Side-chain preferences of a minibinder against a bacterial asparaginase

The target is a bacterial asparaginase, an enzyme that hydrolyses asparagine, and the chain used here may be a single domain of it. The site spans one face of a helix, the strands beside it and the adjoining loops.

Target sequence: MRRIILITTGGTIEKTYDESTGELANRHSIVRKMLGRLRLEDTEVSILELMHKDSLLLTPFDRAKVVDVVRTFGAEDTAGETTGIVVLHGTDTLHETGELLFSSIPSPQLPIVLTGALRPYEMKKSDALQNLTEAIFAAGLLSPGVYCVAHGRVLPFPGVVKDRARGTFVRS

Starting sequence of the 68-residue minibinder: MSELERKVEKIIRLANRAKTREELRIVKPKIIRLIVKVIEEAQKDPRYRRLIERLRKLYRRVVRRLRR

Predicted complex (target, then binder):
Amino acid sequence: MRRIILITTGGTIEKTYDESTGELANRHSIVRKMLGRLRLEDTEVSILELMHKDSLLLTPFDRAKVVDVVRTFGAEDTAGETTGIVVLHGTDTLHETGELLFSSIPSPQLPIVLTGALRPYEMKKSDALQNLTEAIFAAGLLSPGVYCVAHGRVLPFPGVVKDRARGTFVRS
Amino acid sequence: MSELERKVEKIIRLANRAKTREELRIVKPKIIRLIVKVIEEAQKDPRYRRLIERLRKLYRRVVRRLRR
């Protein structure tokens, strides 16, 4: 049984439009809906809703909170039962949180995978379901380390940045 | 005893009384949510950091009991 902790912080991957109210459904996580569409054999996903912020609004205090939670759920302790950790994060500053995780957890005992989306799940040609699926799968297979997983690629930290012209992540 | 400390003691008692897999599956997310809350409060008041380790140990015990 693979056991994945899915930490949510906000960003486009978590956005939804609720036509019945005419507003974004900030009180509902589209993440549970996306997981419901996935067939994940031998996999248990535990959702941890940590914050709900645009990544451009994240403070160093917020990023430290992510580090604290990742440590708590076994990133440095092999006695834990967690297979891997996925962090859902807005794409604009994902690299800042990834670099902080990399520098703050020098000997991770499991893979720590960050991902996000450019387009919300409900939008045509969205990358949200793809990136969520890839991140969960990668977190069950990768060696210990910090990674960005999106758009069919696994990019190890350090040195991951967003390439805005291409609309994806690259190693710098 | 602070309200946060009371919540921690209550969840420890709830987890210790859980006997079935279903009861443990109900308790696990409650422990996770309380860990997040304690982490947030410990950033404001470092005296709460010891509660993080208590809850982490409890979480591990619950997960081990849920192991196939």
């Amino acid at each position: 049984m693979r056991r994945i902790i899915l930490i949510t912080t906000g960003g486009t991957i978590e956005k939804t439009y609720d036509e019945s109210t005419g507003e974004l459904a900030n009180r509902h996580s589209i993440v549970r809906k996306m997981l419901g569409r996935l067939r994940l054999e031998d996999t248990e996903v535990s959702i941890l809703e940590l914050m709900h912020k645009d990544s451009l609004l994240l403070t160093p205090f917020d990023r430290a909170k992510v580090v604290d939670v990742v440590r708590t759920f076994g990133a440095e302790d092999t006695a834990g039962e967690t297979t891997g950790i996925v962090v859902l994060h807005g794409t604009d500053t994902l690299h800042e949180t990834g670099e902080l995780l990399f520098s703050s957890i020098p000997s991770p005992q499991l893979p720590i995978v960050l991902t996000g989306a450019l387009r919300p799940y409900e939008m045509k040609k969205s990358d949200a379901l793809q990136n969520l699926t890839e991140a969960i799968f990668a977190a069950g297979l990768l060696s210990p380390g910090v990674y960005c997983v999106a758009h069919g690629r696994v990019l190890p930290f350090p040195g991951v940045v967003k390439d805005r012209a291409r609309g994806t992540f690259v190693r710098s | 005893m602070s309200e946060l400390e009371r919540k921690v003691e209550k969840i420890i008692r709830l987890a210790n009384r859980a006997k079935t897999r279903e009861e443990l599956r109900i308790v696990k997310p409650k422990i996770i949510r309380l860990i997040v809350k304690v982490i947030e409060e410990a950033q404001k008041d470092p005296r709460y950091r010891r509660l993080i380790e208590r809850l982490r140990k409890l979480y591990r015990r619950v997960v081990r009991r849920l192991r196939r």

On the target, the helix contributes F61, A64, K65, D68, V69, T72 and F73, the strands R3, I5, E44 and S46 to E49, and the loops L50, D77 and E81. The binder meets this surface with its second and third helices. Every structure and effect described here is predicted, and none rests on a binding measurement. Each design is compared with the parent sequence, the best one found up to that point.

The first design makes the edit R67H near the end of the binder's third helix, where arginine forms a salt bridge with target E81. Predicted affinity increases, and R67H enters the parent sequence. The histidine lies against target R3 and hydrogen-bonds to target E44, while binder Q43 stops packing against target F61. The new link to the strands seems to outweigh what is lost.

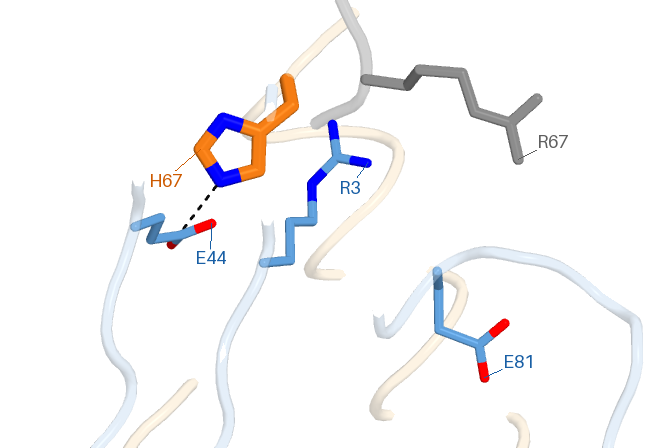
R67H beside target R3, E44 and E81, with the old side chain in gray, the new one in orange and target residues in blue. Throughout, dashed lines are the polar contacts of just the one model drawn; the text follows the consensus of the predictions, so the two can differ.

V36T/Y59L alters two hydrophobic contacts: binder V36, on the second helix, rests on target L48 and L50, and binder Y59, on the third, on target F73. Predicted binding is much weaker, and the binder can no longer be placed reliably. A hydroxyl beside two leucines and the loss of an aromatic pairing are both plausible costs, but they cannot be separated.

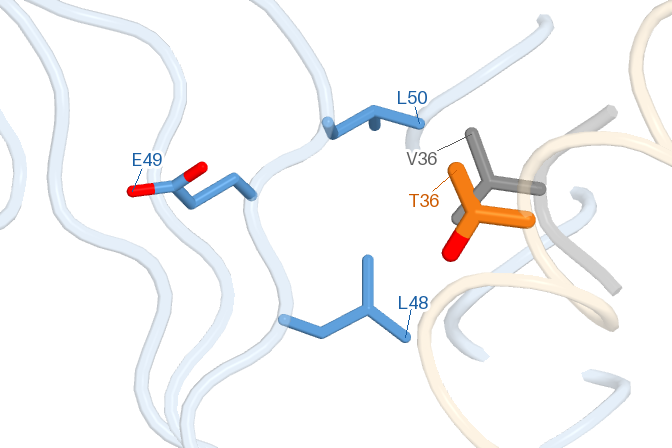
V36T with target L48, E49 and L50.

K28G removes a second-helix lysine that forms a salt bridge with target E44 and a hydrogen bond with target S46. The calculation strongly disfavors it and yields no dependable complex. Glycine has no side chain to make either interaction, and it may also loosen the helix.

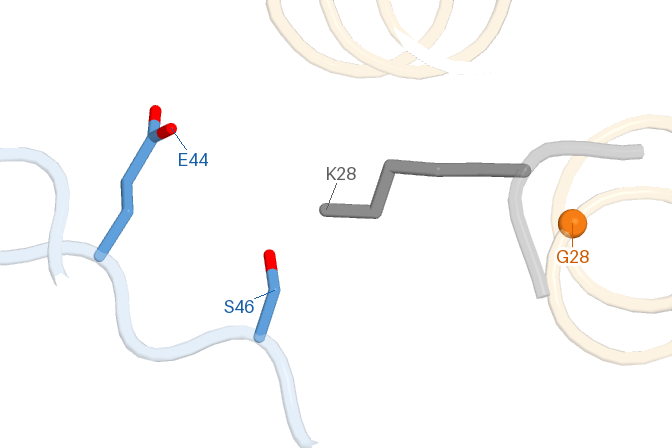
K28G with target E44 and S46.

In I35L/R60S, the second-helix isoleucine being replaced touches target F73, and the third-helix arginine pairs with target D77 while leaning on E81. The predicted effect is strongly negative. The binding geometry is uncertain, so the cause could be the lost charge pair, the different shape of leucine or both.

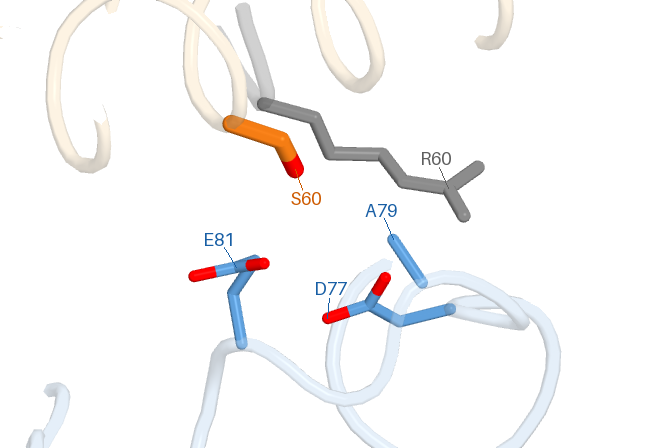
R60S with target D77, A79 and E81.

R64E reverses the charge of a third-helix residue that only grazes target A79. Computed binding goes down. The glutamate sits close to target E81, which suggests repulsion by this acidic loop. Binder R60 also loses its salt bridge with target D77 and binder I52 its contact with target T72, while binder Q43 trades a hydrogen bond to the backbone of target F61 for packing against that residue.

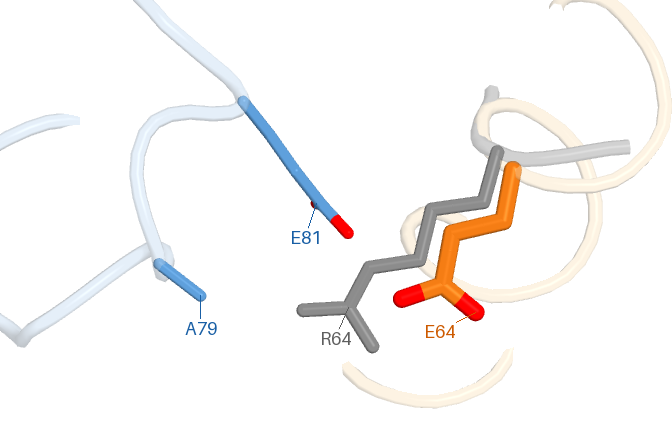
R64E with target A79 and E81.

E40K makes the opposite reversal on the second helix, where glutamate lies along target K65 and forms a salt bridge with it. Predicted affinity decreases. No trustworthy arrangement emerges, but placing one lysine opposite another probably turns attraction into repulsion.

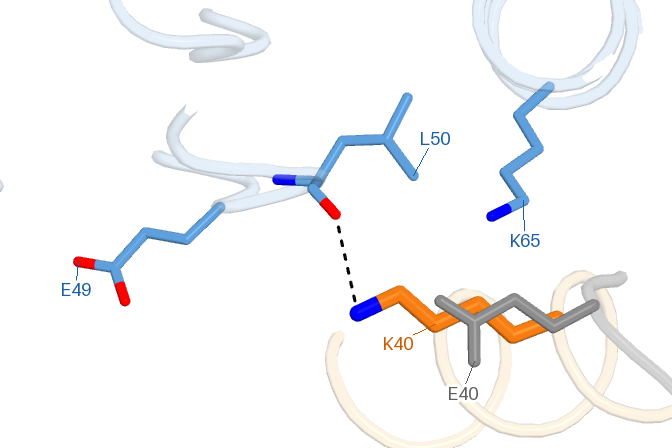
E40K with target E49, L50 and K65.

K28M/E40H replaces both the lysine that engages target E44 and S46 and the glutamate paired with target K65. Predicted binding is weaker, and the binder's position is unresolved. Methionine and a mostly neutral histidine are unlikely to preserve either salt bridge, although the share of each edit is unknown.

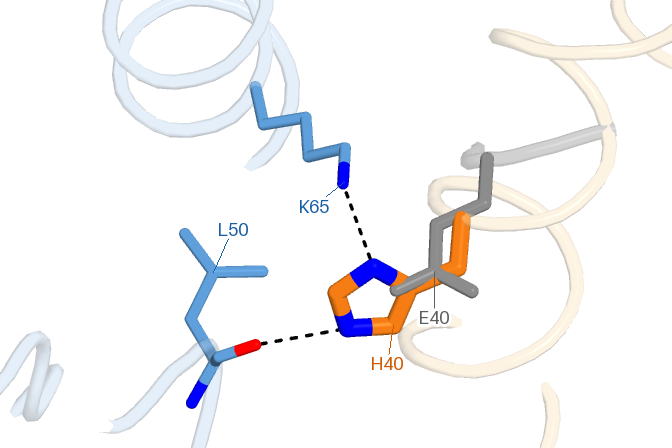
E40H with target L50 and K65.

E40W/R60A exchanges the binder's partners for target K65 and D77, the arginine also touching target E81. Computed binding goes down sharply, without a well-defined complex. Two salt bridges are removed and a bulky ring is added, and any of these changes could contribute.

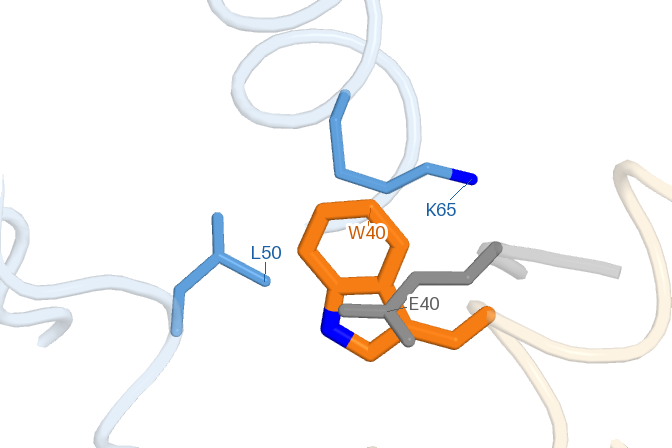
E40W with target L50 and K65.

I52T puts a smaller, polar residue on the third helix where isoleucine meets target T72. Predicted affinity is essentially unchanged, and the parent sequence keeps I52. The new threonine only brushes T72, and binder Q43 moves its hydrogen bond from the backbone of target F61 to target D68. Either this packing contributes little or the rearrangement makes up for it.

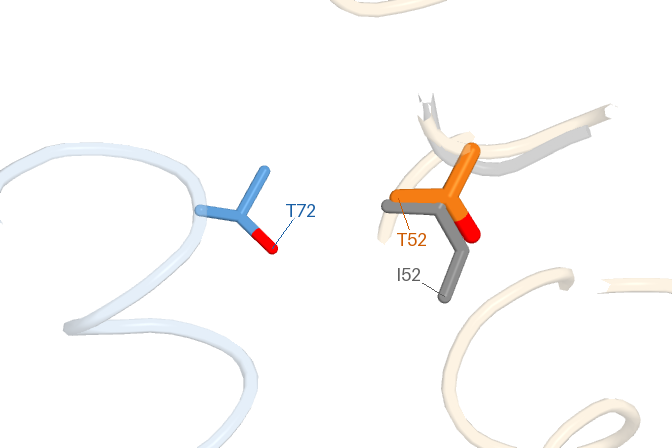
I52T with target T72.

I35V trims one carbon from the second-helix residue that rests on target F73. The calculation favors it, and the parent sequence now carries I35V/R67H. Valine still reaches F73, and binder Q43 regains its packing against target F61. The smaller side chain may let the helix settle more closely, though the contacts do not establish this.

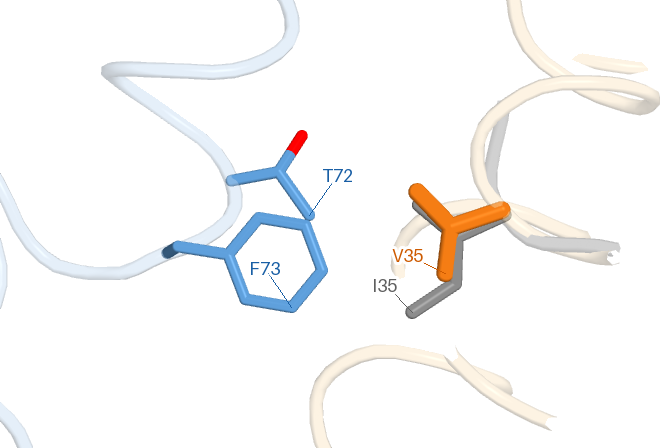
I35V with target T72 and F73.

K28I places a branched hydrocarbon where the binder's lysine bonds to target E44 and S46. Predicted affinity decreases greatly. The isoleucine finds no lasting contact with the target. Since the designs with glycine and methionine here also fall behind, the likely requirement is lysine's charged amino group, which hydrophobic bulk cannot replace.

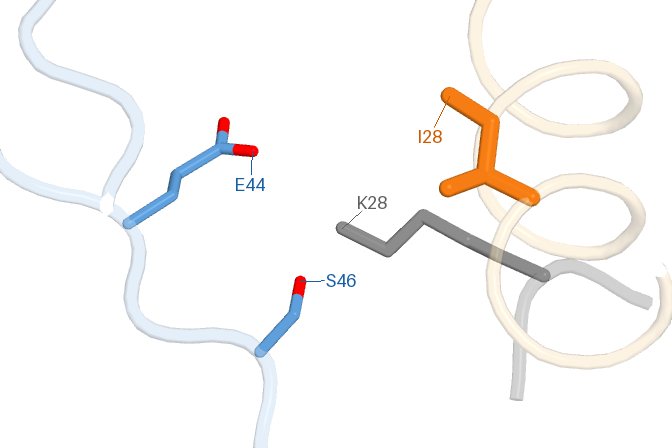
K28I with target E44 and S46.

E40D/R60K changes two side chains while keeping their charges. In the current parent sequence, E40 packs and pairs with target K65, whereas R60 lies against target E81 without its earlier bridge to D77. Predicted binding is much stronger, and both edits are carried forward. Binder D40 keeps the salt bridge with K65, binder K60 forms one with D77, and binder I39 gains contact with K65. The shorter acid may draw the helices together and the lysine may fit the loop better, but neither edit is tested alone.

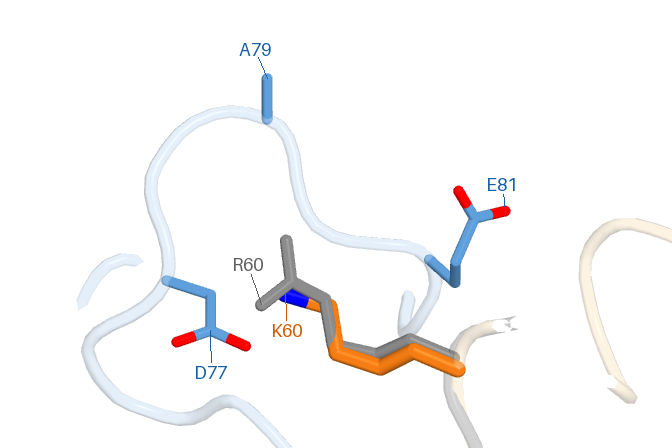
R60K with target D77, A79 and E81.

I32T/I39V changes two second-helix isoleucines, the first sitting on target L48 and F73 and the second on target K65, D68 and V69. The predicted effect is negative and large. Binder V39 retains the same partners, but T32 merely skims target L48. Hydrogen bonds also disappear from binder Q43 and R56 to the backbones of target F61 and T72, respectively, and from binder H67 to target R3. Such scattered losses suggest that the whole binder sits differently.

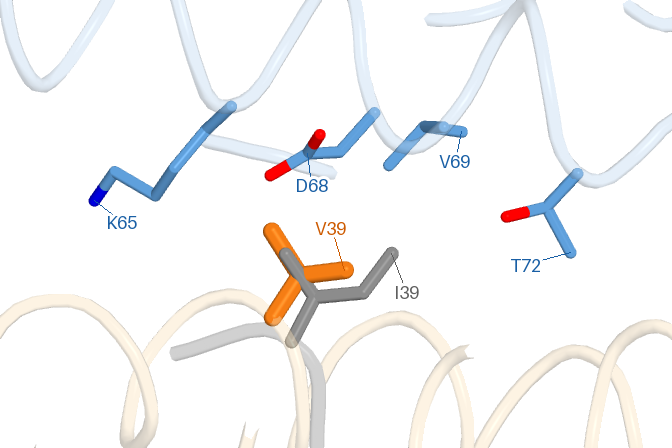
I39V with target K65, D68, V69 and T72.

Q43I/Y59D replaces a second-helix glutamine, which hydrogen-bonds to the backbone of target F61 and touches K65, along with the tyrosine on target F73. The pair is heavily disfavored by the calculation, which leaves the binding mode in doubt. Isoleucine's side chain cannot form that hydrogen bond, and aspartate would bring a charge to a hydrophobic ring, so either could be responsible.

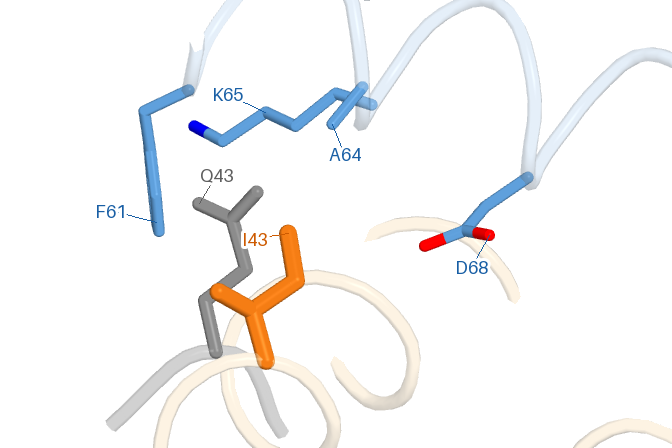
Q43I with target F61, A64, K65 and D68.

I32T alone changes the isoleucine that spans target L48 and F73. Computed binding goes down, though less than with I32T/I39V. Threonine keeps F73 but gives up L48, and binder I52 loses its packing with target T72 and binder R64 a salt bridge with target E81. A small polar residue probably covers this hydrophobic patch poorly. The comparison also suggests that I39V adds a cost, at least alongside I32T.

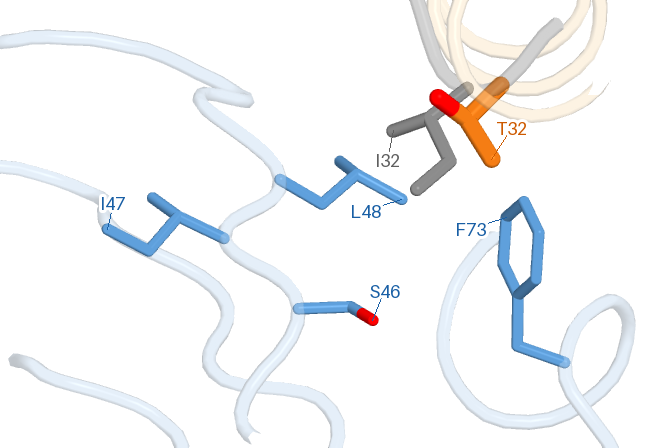
I32T with target S46, I47, L48 and F73.

K37N alters a second-helix lysine that has no persistent contact with the target. Predicted binding is weaker. Asparagine makes no stable contact either, so the contacts do not explain the result; its lower helix propensity is one possibility.

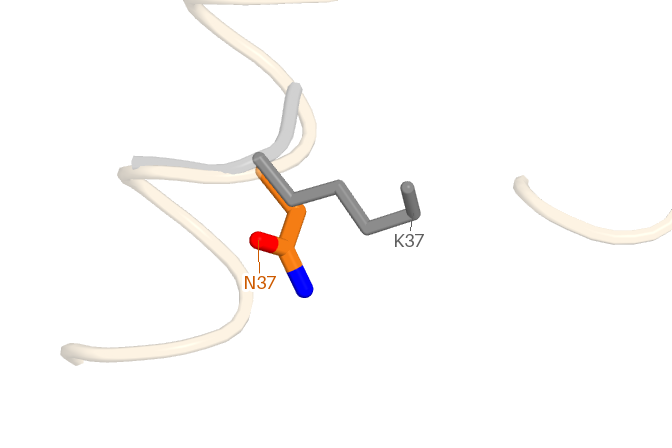
K37N, with no target residue near enough to be drawn.

The best design overall is I35V/E40D/R60K/R67H. Its predicted binding is much stronger than that of the starting sequence, and its interface is modelled with confidence.

Final sequence: MSELERKVEKIIRLANRAKTREELRIVKPKIIRLVVKVIDEAQKDPRYRRLIERLRKLYKRVVRRLHR

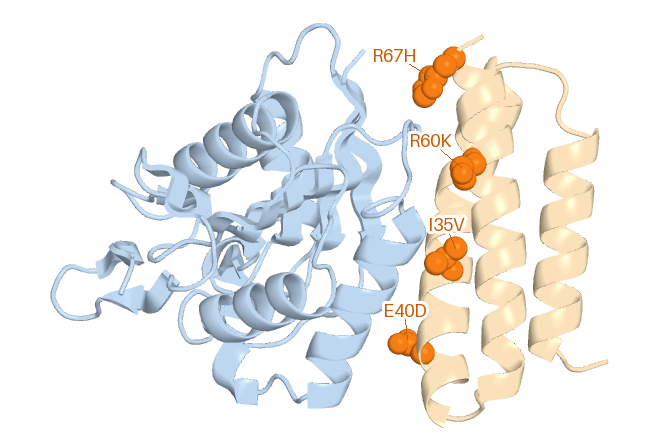
The final complex, with the target in pale blue, the binder in pale orange and the side chains that differ from the start as orange spheres.

Against this target, the predictions favor a hydrophobic centre bordered by complementary charges. In the centre, binder I32, V35, V36 and Y59 cover target L48, L50 and F73, and binder I39 lies against target K65, D68 and V69. Single edits support isoleucine over threonine at 32 and valine over isoleucine at 35, while 52 tolerates threonine. The case for keeping V36, I39, Y59 and the hydrogen-bonding Q43 comes only from paired edits.

Around that centre, the calculation favors lysine at binder position 28 for target E44 and S46, an acid at 40 for target K65, and positive residues at 60 and 64 for target D77 and E81, with D40 and K60 the best combination tried. Histidine at 67 adds a link to target R3 and E44. Binder R49 and R56 form salt bridges with target D68 and D77, respectively, but are never varied. The predictions argue against removing the charges at 28, 40 and 60, setting like charges opposite target K65 or E81, and putting small polar residues over the leucine and phenylalanine patch.